We start with a nanobody of 121 residues, modelled with all three CDR loops resting on its target, a DUF3558 domain-containing protein from Nocardia. Nothing here has been measured: the structures and the effects on binding are all predictions.

The target sequence is: MGQRAKVGAATVLAGALLAGSGCDATTSGSAAPATTADAAAATEALWDPCTQISDDVLRQVRVDPATRDNTISGVANVEGWKLCSWHNKASRWDYTLGVWSTTYTVEELRKDANNVEFKDVSVTGRSGVQFRKAHDSHDSVCYLGFPFSNGTIEISVFNSAASDLGQDPCRTASAAADVLVAQLPK

The starting binder is: QVQLQESGGGLVQAGGSLRLSCTYSGQLFITYLLGWFRQAPGKERETVATIAFSGGSPQYADAVKGRFTISRDNAKDTVYLEMNSLKPEDTAVYYCASWDVHARTEDEYNWGQGTQVTVSS

Folding the sequences together gives this model.
């Protein structure tokens, strides 16, 4: 039975290729069909923060698991991204914690002009980056980004405009990351 | 700065079809979404259809599912809205937009000028 059963994944890979590429001119548009099919598969393979973080860990990072939301701008399936977000409490929350999984690398994210003020960080021995958004005039949001084999994991904190806590979202994000990085893929 | 320009609006009879085009200039990044929105007189602007700049499955408002199709042609820097089986309630100004996945509100979107679609009964 040996390791040849694992190498038999070539049969499964060939089957997947036959199922995806040979019979269907994807969108019929002559766009790069292999890129489109590969991108969809890469998105599906992303670590899913909505299913991979336990409620106990969520409570430890001080968010309410019942406030889970997995949409991006109200869109359920965004190629290259998976998001899960939570509030710190069910109503009149102070902040929203987001955990993002993306196929894009930190270097690719640096090329987005909306991502600014990059700093190298280390959180519980895991190397990553911190960045802000260009139009965040109130310093209400902070992102941490950690490379992994399939792209980048981001941890974000968005302070509610109605909150009077006055806390630095980067400090909140770093505190959450101190617990979460043990859960993140490598 | 990304600039967007819609075209293809007009007057059409109920049950007819139109194809809207939105040509964008400037650089879109791979983290962006593209979409069509509409605003009827006296109503709030609403989402019609959304697609990622890099590809993927589009999303549609319930009111247009099965009748409208969003698509993109990145070689032509264009996003389309194919509108079939049009109804008088589809009458609106249609807007194209692009935005970063991290955007929190529509104020952060890049908006076109809009194109009028009028569906007569």
């Amino acid at each position: 039975m040996g390791q040849r059963a694992k190498v038999g994944a070539a049969t499964v890979l060939a089957g997947a290729l036959l199922a995806g590429s040979g019979c269907d001119a994807t969108t019929s548009g002559s766009a790069a069909p292999a890129t489109t099919a590969d991108a969809a598969a890469a998105t599906e393979a992303l670590w899913d923060p909505c299913t991979q973080i336990s409620d106990d860990v969520l409570r430890q990072v001080r968010v309410d698991p019942a406030t889970r939301d997995n949409t991006i701008s109200g869109v359920a399936n965004v190629e290259g991204w998976k998001l899960c977000s939570w509030h710190n409490k069910a109503s009149r929350w102070d902040y929203t914690l987001g955990v993002w999984s993306t196929t894009y690398t930190v270097e690719e994210l640096r090329k987005d002009a909306n991502n600014v003020e990059f700093k190298d960080v280390s959180v519980t021995g895991r190397s990553g980056v911190q960045f802000r958004k260009a139009h965040d005039s109130h310093d209400s949001v902070c992102y941490l980004g950690f490379p992994f084999s399939n792209g980048t994991i981001e941890i974000s904190v968005f302070n509610s405009a109605a909150s009077d806590l006055g806390q630095d979202p980067c400090r909140t994000a770093s505190a959450a990351a101190d617990v979460l990085v043990a859960q993140l893929p490598k | 700065q990304v600039q967007l320009q819609e075209s293809g609006g007009g007057l059409v009879q109920a049950g007819g079809s139109l194809r809207l085009s939105c040509t964008y200039s400037g650089q879109l990044f791979i983290t962006y979404l593209l979409g069509w929105f509409r605003q009827a007189p006296g109503k709030e602007r609403e989402t019609v259809a959304t697609i990622a700049f890099s590809g993927g499955s589009p999303q549609y408002a319930d009111a247009v599912k099965g009748r409208f199709t969003i698509s993109r042609d990145n070689a032509k820097d264009t996003v389309y809205l194919e509108m079939n089986s049009l109804k008088p309630e589809d009458t609106a100004v249609y807007y194209c937009a692009s935005w970063d996945v991290h955007a929190r509100t529509e104020d952060e979107y890049n908006w076109g000028q809009g194109t009028q679609v009028t569906v007569s009964s």

Numbering runs sequentially along each chain, without an antibody scheme. In CDR3, the binder's His102 sits among the target's Trp100, Phe131, Lys133 and Tyr143, and hydrogen bonds to Lys133 and Glu154. Beside it, binder Val101 leans on target Ile72 and Trp81, while binder Asp100 forms a salt bridge with target Lys133. CDR1 covers the target's Val78, Trp81 and several residues from Tyr104 to Asn114, and CDR2 meets its Val75 and Tyr104. Each step mutates the best design so far, which we will call the parent.

We begin with G56S, in CDR2, and what happens to predicted binding is that it goes up. The binder's Gly56 only grazes the target's Glu79, whereas serine hydrogen bonds to that loop residue and rests against target Thr36. Elsewhere, binder Gln59 leaves target Val75, and the hydrogen bond to target Ser73 passes from binder Trp99 to the backbone of Ala103. A firmer seat for CDR2 plausibly accounts for the gain, and G56S is carried forward.

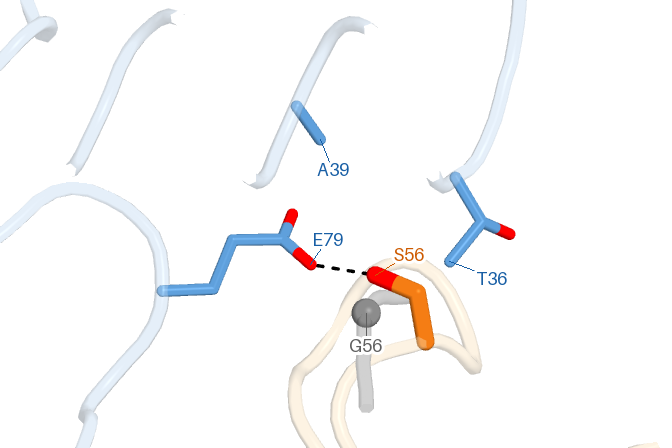
G56S near target Thr36, Ala39 and Glu79, with the old binder laid onto the new pose; in close-ups the old side chain is gray, the new one orange and target residues blue. Each close-up shows one of several predicted models, with close polar atoms joined by dashes; the text follows the consensus of the predictions, so the two can differ.

The A52S variant's engagement with the target likely remains steady. The binder's Ala52, in CDR2, already lies against target Glu79, and serine keeps that contact while adding a hydrogen bond. A hydroxyl and a carboxylate both give up water to pair with each other, so the new bond may only repay its own cost. The parent keeps alanine.

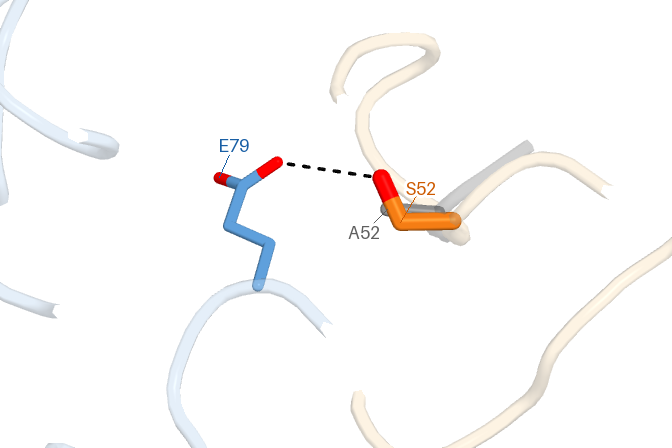
A52S beside the target's Glu79.

With S57G, further along CDR2, binding would probably be about the same. The binder's Ser57 hydrogen bonds to target Glu79, which glycine hardly reaches. That bond appears to be worth little on balance, and the parent is unchanged.

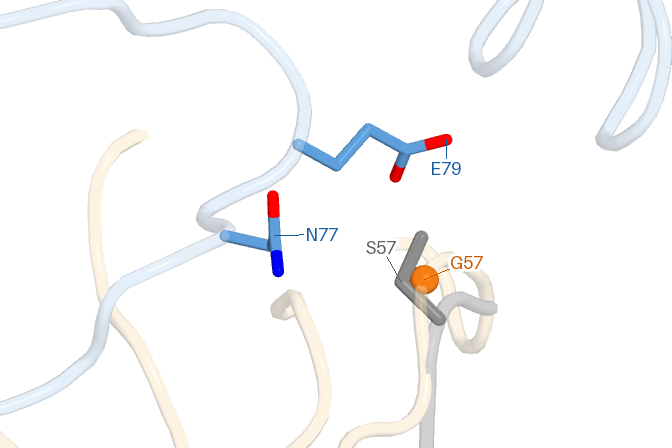
S57G with the target's Asn77 and Glu79.

Turning to CDR1, our model estimates that L33N diminishes binding. The binder's Leu33 nestles against Val78 in a target loop, one hydrocarbon side chain on another. Asparagine is polar and makes only glancing contact there. The likely cost is the loss of that hydrophobic pairing, so leucine stays.

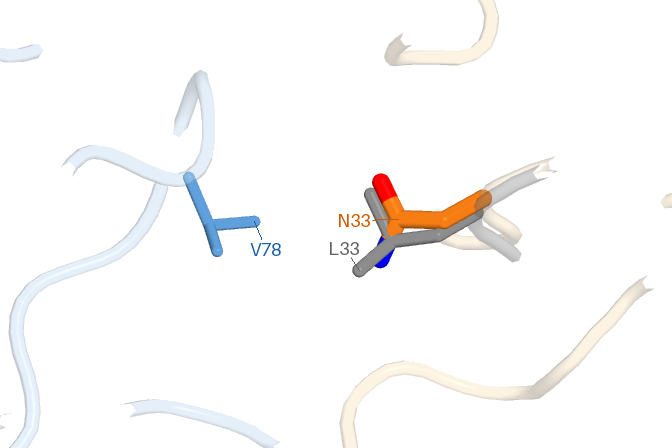
L33N beside target Val78, with the old binder laid onto the new pose.

When we consider A52R, binding is expected to decrease relative to the parent. Where the binder's alanine simply touches target Glu79, arginine adds a salt bridge to it and a hydrogen bond to target Tyr104. Binder His102 also picks up target Trp81. These contacts do not explain the decline. Since alanine and serine fare alike, perhaps the site suits a small residue and accommodates a long, charged one only at a price. We keep Ala52.

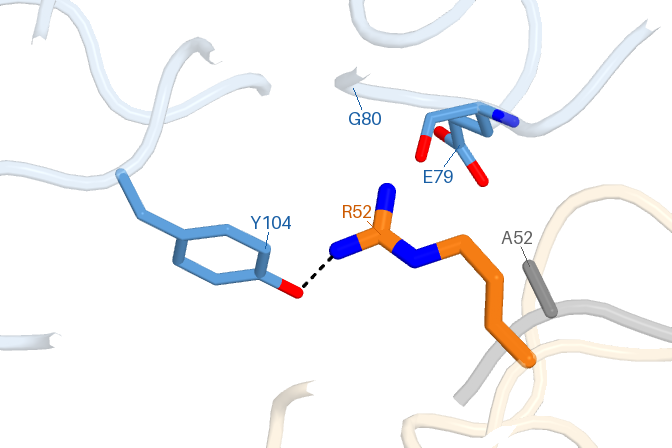
A52R with the target's Glu79, Gly80 and Tyr104.

With V101L, in CDR3, the modelled binder appears to hold the target less tightly. The binder's Val101 fits against target Ile72 and Trp81. Leucine retains both, reaches target Trp100 and makes a backbone hydrogen bond to target Ser73, while binder Ser57 gains a bond to the backbone of target Asn77. Again, the added contacts fail to account for the result. Valine's compact, beta-branched shape may hold the loop more comfortably against this hydrophobic patch, and it remains in the parent.

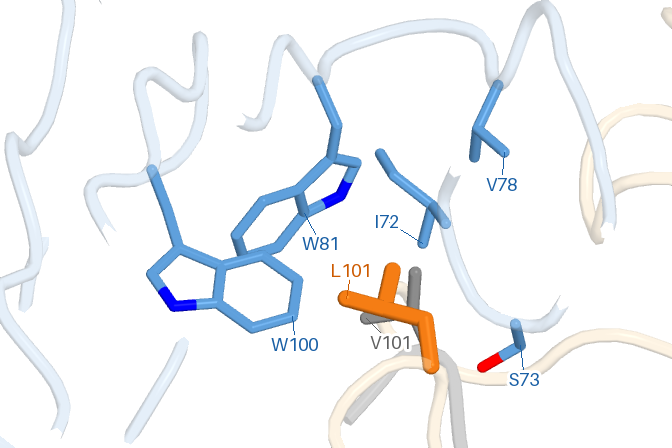
V101L among the target's Ile72, Ser73, Val78, Trp81 and Trp100.

Next is I30M, and what predicted binding does is stay put. Either side chain at this CDR1 position lies on the target's Tyr104 and Glu108, and the methionine variant adds a backbone hydrogen bond to Tyr104. Binder Thr31, His102 and Arg104 gain contact with target Tyr104, Trp81 and Val141 respectively, but binder Val101 lets go of target Ile72. One hydrophobic residue seems to stand in for another, and the mutation is not adopted.

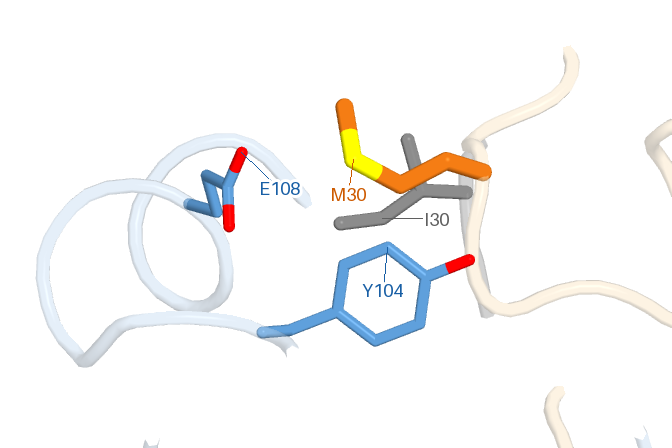
I30M against the target's Tyr104 and Glu108.

For Q27A+S57H+V101F, which alters every CDR, predicted engagement with the target fades sharply. In the parent, Gln27 has no lasting target contact, Ser57 bonds to target Glu79, and Val101 sits on target Ile72 and Trp81. The variant cannot be placed reliably on the target, so we have no new contacts to read. Given the leucine result, a bulky phenylalanine at 101 is a reasonable suspect, but this step cannot separate the mutations. None is kept.

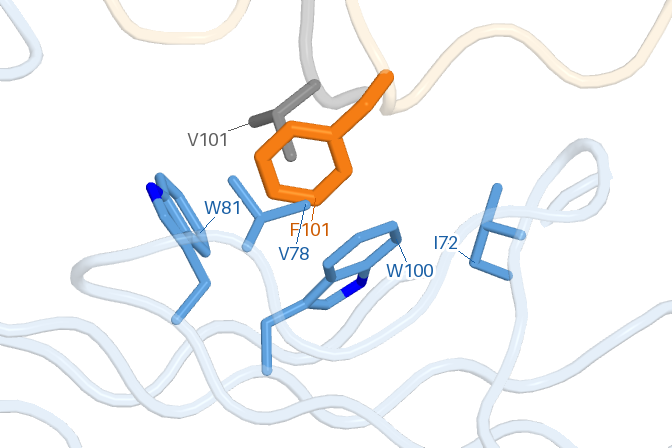
V101F with the target's Ile72, Val78, Trp81 and Trp100.

If we made Y32S+L33D+S54I, binding would probably be severely compromised. The parent's Tyr32 and Ser54 hydrogen bond to target Asn114 and Glu79 respectively, and its Leu33 covers target Val78. Here too, no trustworthy pose emerges. Putting a charge against valine could be costly, as could disturbing either hydrogen bond, and we cannot apportion the blame. The parent stands.

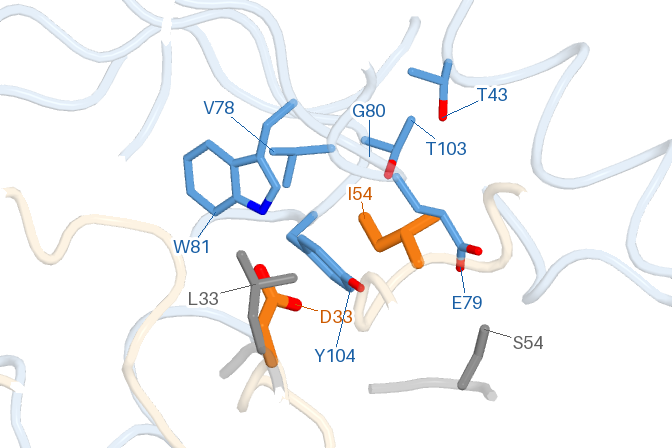
S54I and L33D near target Val78, Glu79, Trp81 and Tyr104, with the variant laid onto the earlier design's pose.

For T50L, at the start of CDR2, our model estimates a boost in binding. The binder's Thr50 scarcely brushes target Val75, while the longer, nonpolar leucine settles onto it. Covering that hydrophobic loop residue is the likeliest source of the gain. The surroundings adjust as well: binder Trp99 now touches and hydrogen bonds to target Ser73 as binder Ala103 loses its bond there, binder Ser57 closes in on target Glu79, and binder Phe29 leaves target Lys111. The parent becomes G56S+T50L.

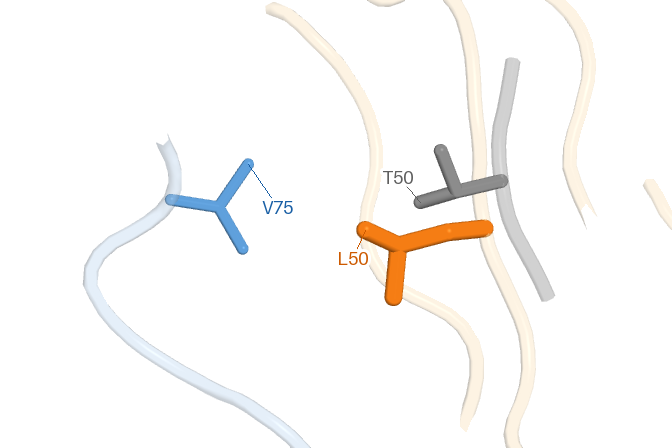
T50L beside the target's Val75.

Once S56L is introduced, binding is expected to stay level with this parent. The binder's Ser56 at this point uses its backbone to bond to target Glu79. Leucine exchanges that for a backbone bond to target Thr36 and spreads over the target's Pro33, Ala34, Thr35 and Ala39. Nearby, binder Ser54 switches its hydrogen bond from target Tyr104 to Glu79, which binder Ala52 also contacts. The gains and losses may simply cancel, and we continue with serine.

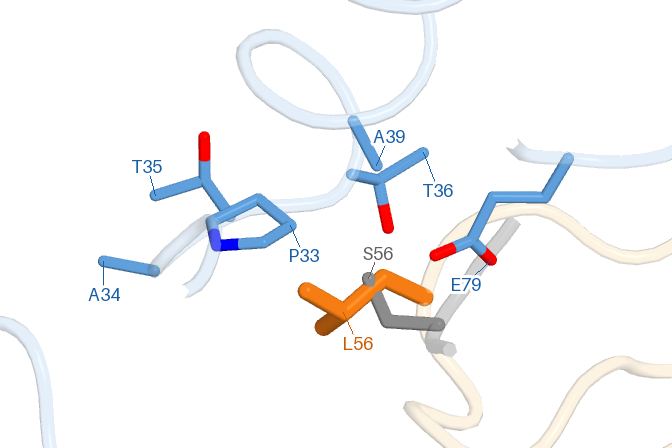
S56L with the target's Pro33 through Thr36, Ala39 and Glu79.

With S54N+S56R+S57I, all in CDR2, the binder is predicted to grip the target more tightly. Its Asn54 gives up serine's hydrogen bond to target Tyr104 and only skims that residue and Ala32. Its Arg56 hydrogen bonds to the backbone of target Pro33 and Ala34 and lies along Thr35 and Thr36. Its Ile57 extends beyond serine's contact with target Glu79 to a helix, meeting Thr36, Ala39 and Ala40. Binder positions 56 and 57 both keep their backbone bonds to Glu79, and binder Gln59 returns to target Val75.

An alanine-bearing helix face is a natural partner for isoleucine, and backbone carbonyls suit arginine, but this step alone credits no single mutation. All three enter the parent.

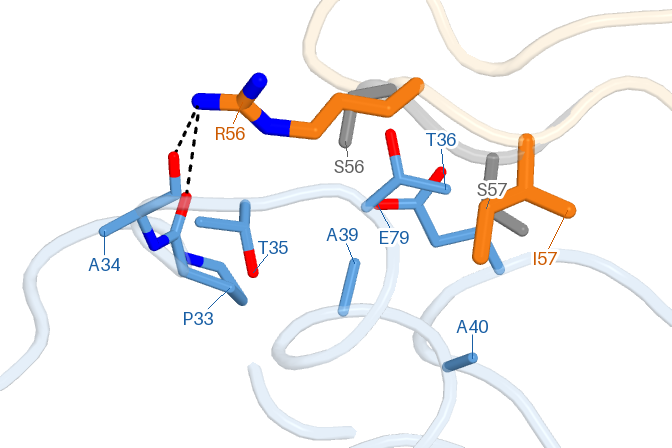
S56R and S57I with the target's Pro33 through Thr36, Ala39, Ala40 and Glu79.

Now L33N comes up on this parent, and what happens to computed binding is that it falls a long way. Leucine's contact with target Val78 disappears, and asparagine finds no stable partner. The pose also moves: binder Phe29 comes off target Asp112 and Ala113, and binder Thr31 comes off target Trp81. New hydrogen bonds, from binder Ala103 to target Ser73 and from binder Asn110 to target His135, evidently do not compensate. With a loss in both backgrounds, we can infer that Leu33 helps seat CDR1, and it is retained.

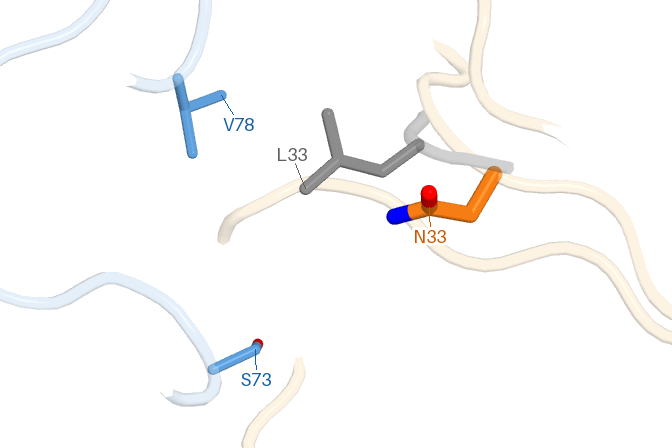
L33N with the target's Ser73 and Val78.

The I30V variant's engagement likely holds steady. The shorter valine keeps isoleucine's contact and backbone hydrogen bond with target Tyr104 but no longer reaches target Glu108, and binder Thr31 loses touch with target Trp81. Methionine and valine have each matched isoleucine, which suggests that exact size matters little here. The parent keeps Ile30.

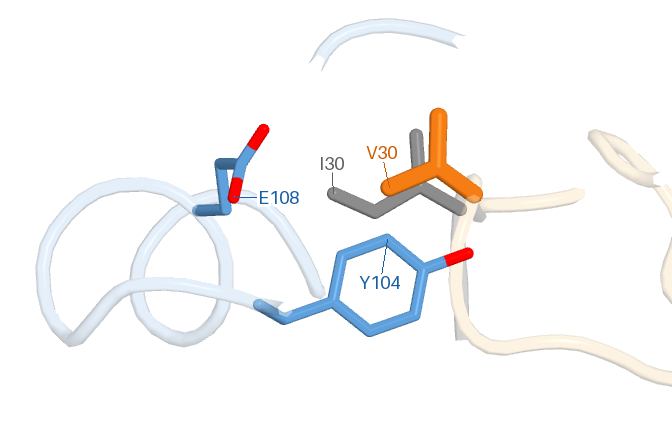
I30V beside the target's Tyr104 and Glu108.

Were we to make G55S, in CDR2, binding would be expected to suffer. The binder's Gly55 is only just in touch with target Glu79, while serine presses against it and forms a hydrogen bond. However, binder Leu33 loses its contact with target Val78. That looks like a poor trade, and glycine may also allow a backbone turn that serine finds awkward. Glycine stays.

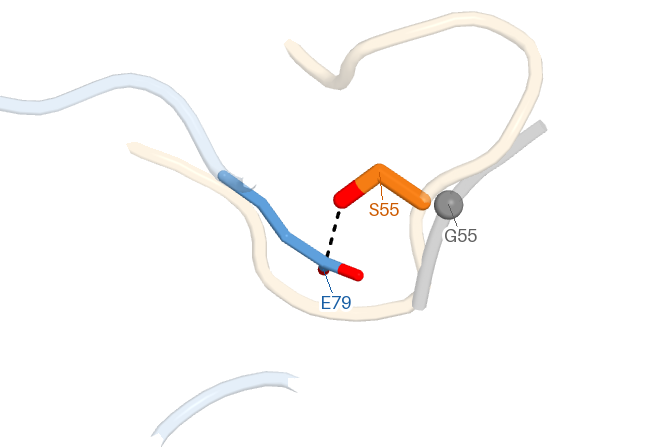
G55S next to the target's Glu79.

For the reversion R56S, our model estimates essentially no change in binding. Serine keeps the backbone bond to target Glu79 but gives up arginine's contacts with target Pro33 through Thr36, while binder Phe29 gains contact with target Asn114. So arginine appears dispensable, and the earlier gain probably lies with S54N, S57I or both. The contacts point toward Ile57, although no variant isolates it. The parent retains Arg56.

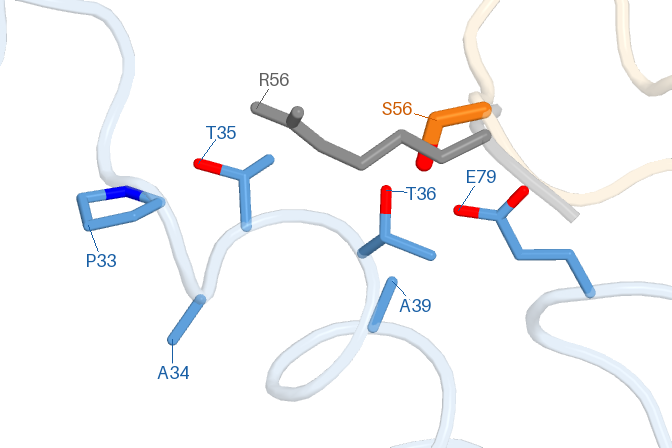
R56S with the target's Pro33 through Thr36, Ala39 and Glu79.

The best design overall is therefore T50L+S54N+G56R+S57I, with every change in CDR2. Its predicted binding is far better than that of the starting design, and its interface is modelled with confidence.

Its sequence is: QVQLQESGGGLVQAGGSLRLSCTYSGQLFITYLLGWFRQAPGKERETVALIAFNGRIPQYADAVKGRFTISRDNAKDTVYLEMNSLKPEDTAVYYCASWDVHARTEDEYNWGQGTQVTVSS

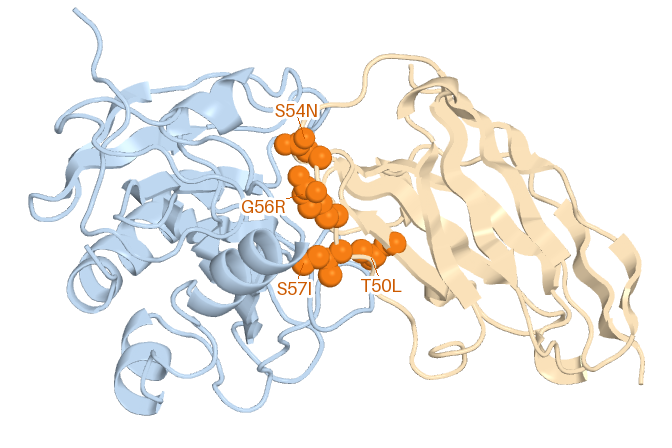
The whole final complex, with the target pale blue, the binder pale orange and the side chains that differ from the start as orange spheres.

So what does this target want from a binder? The predictions favor hydrophobic cover for its loop valines, with binder Leu33 on Val78 and binder Leu50 on Val75. They also favor a CDR2 whose backbone bonds to target Glu79, probably helped by a nonpolar residue at 57 against the target helix at Thr36, Ala39 and Ala40. On the binder, they prefer a small residue at 52, glycine at 55 and a compact valine at 101 facing target Trp81, while positions 30 and 56 tolerate some variety. Binder His102 in the target's aromatic cluster and binder Asp100 at target Lys133 are present in both the starting and final interfaces, though neither is tested by mutation.

The predictions argue against a polar residue at 33, arginine at 52 and extra bulk at 101. They also give little reason to keep adding polar partners for target Glu79, since new bonds from binder positions 52 and 55 leave expected binding level or lower.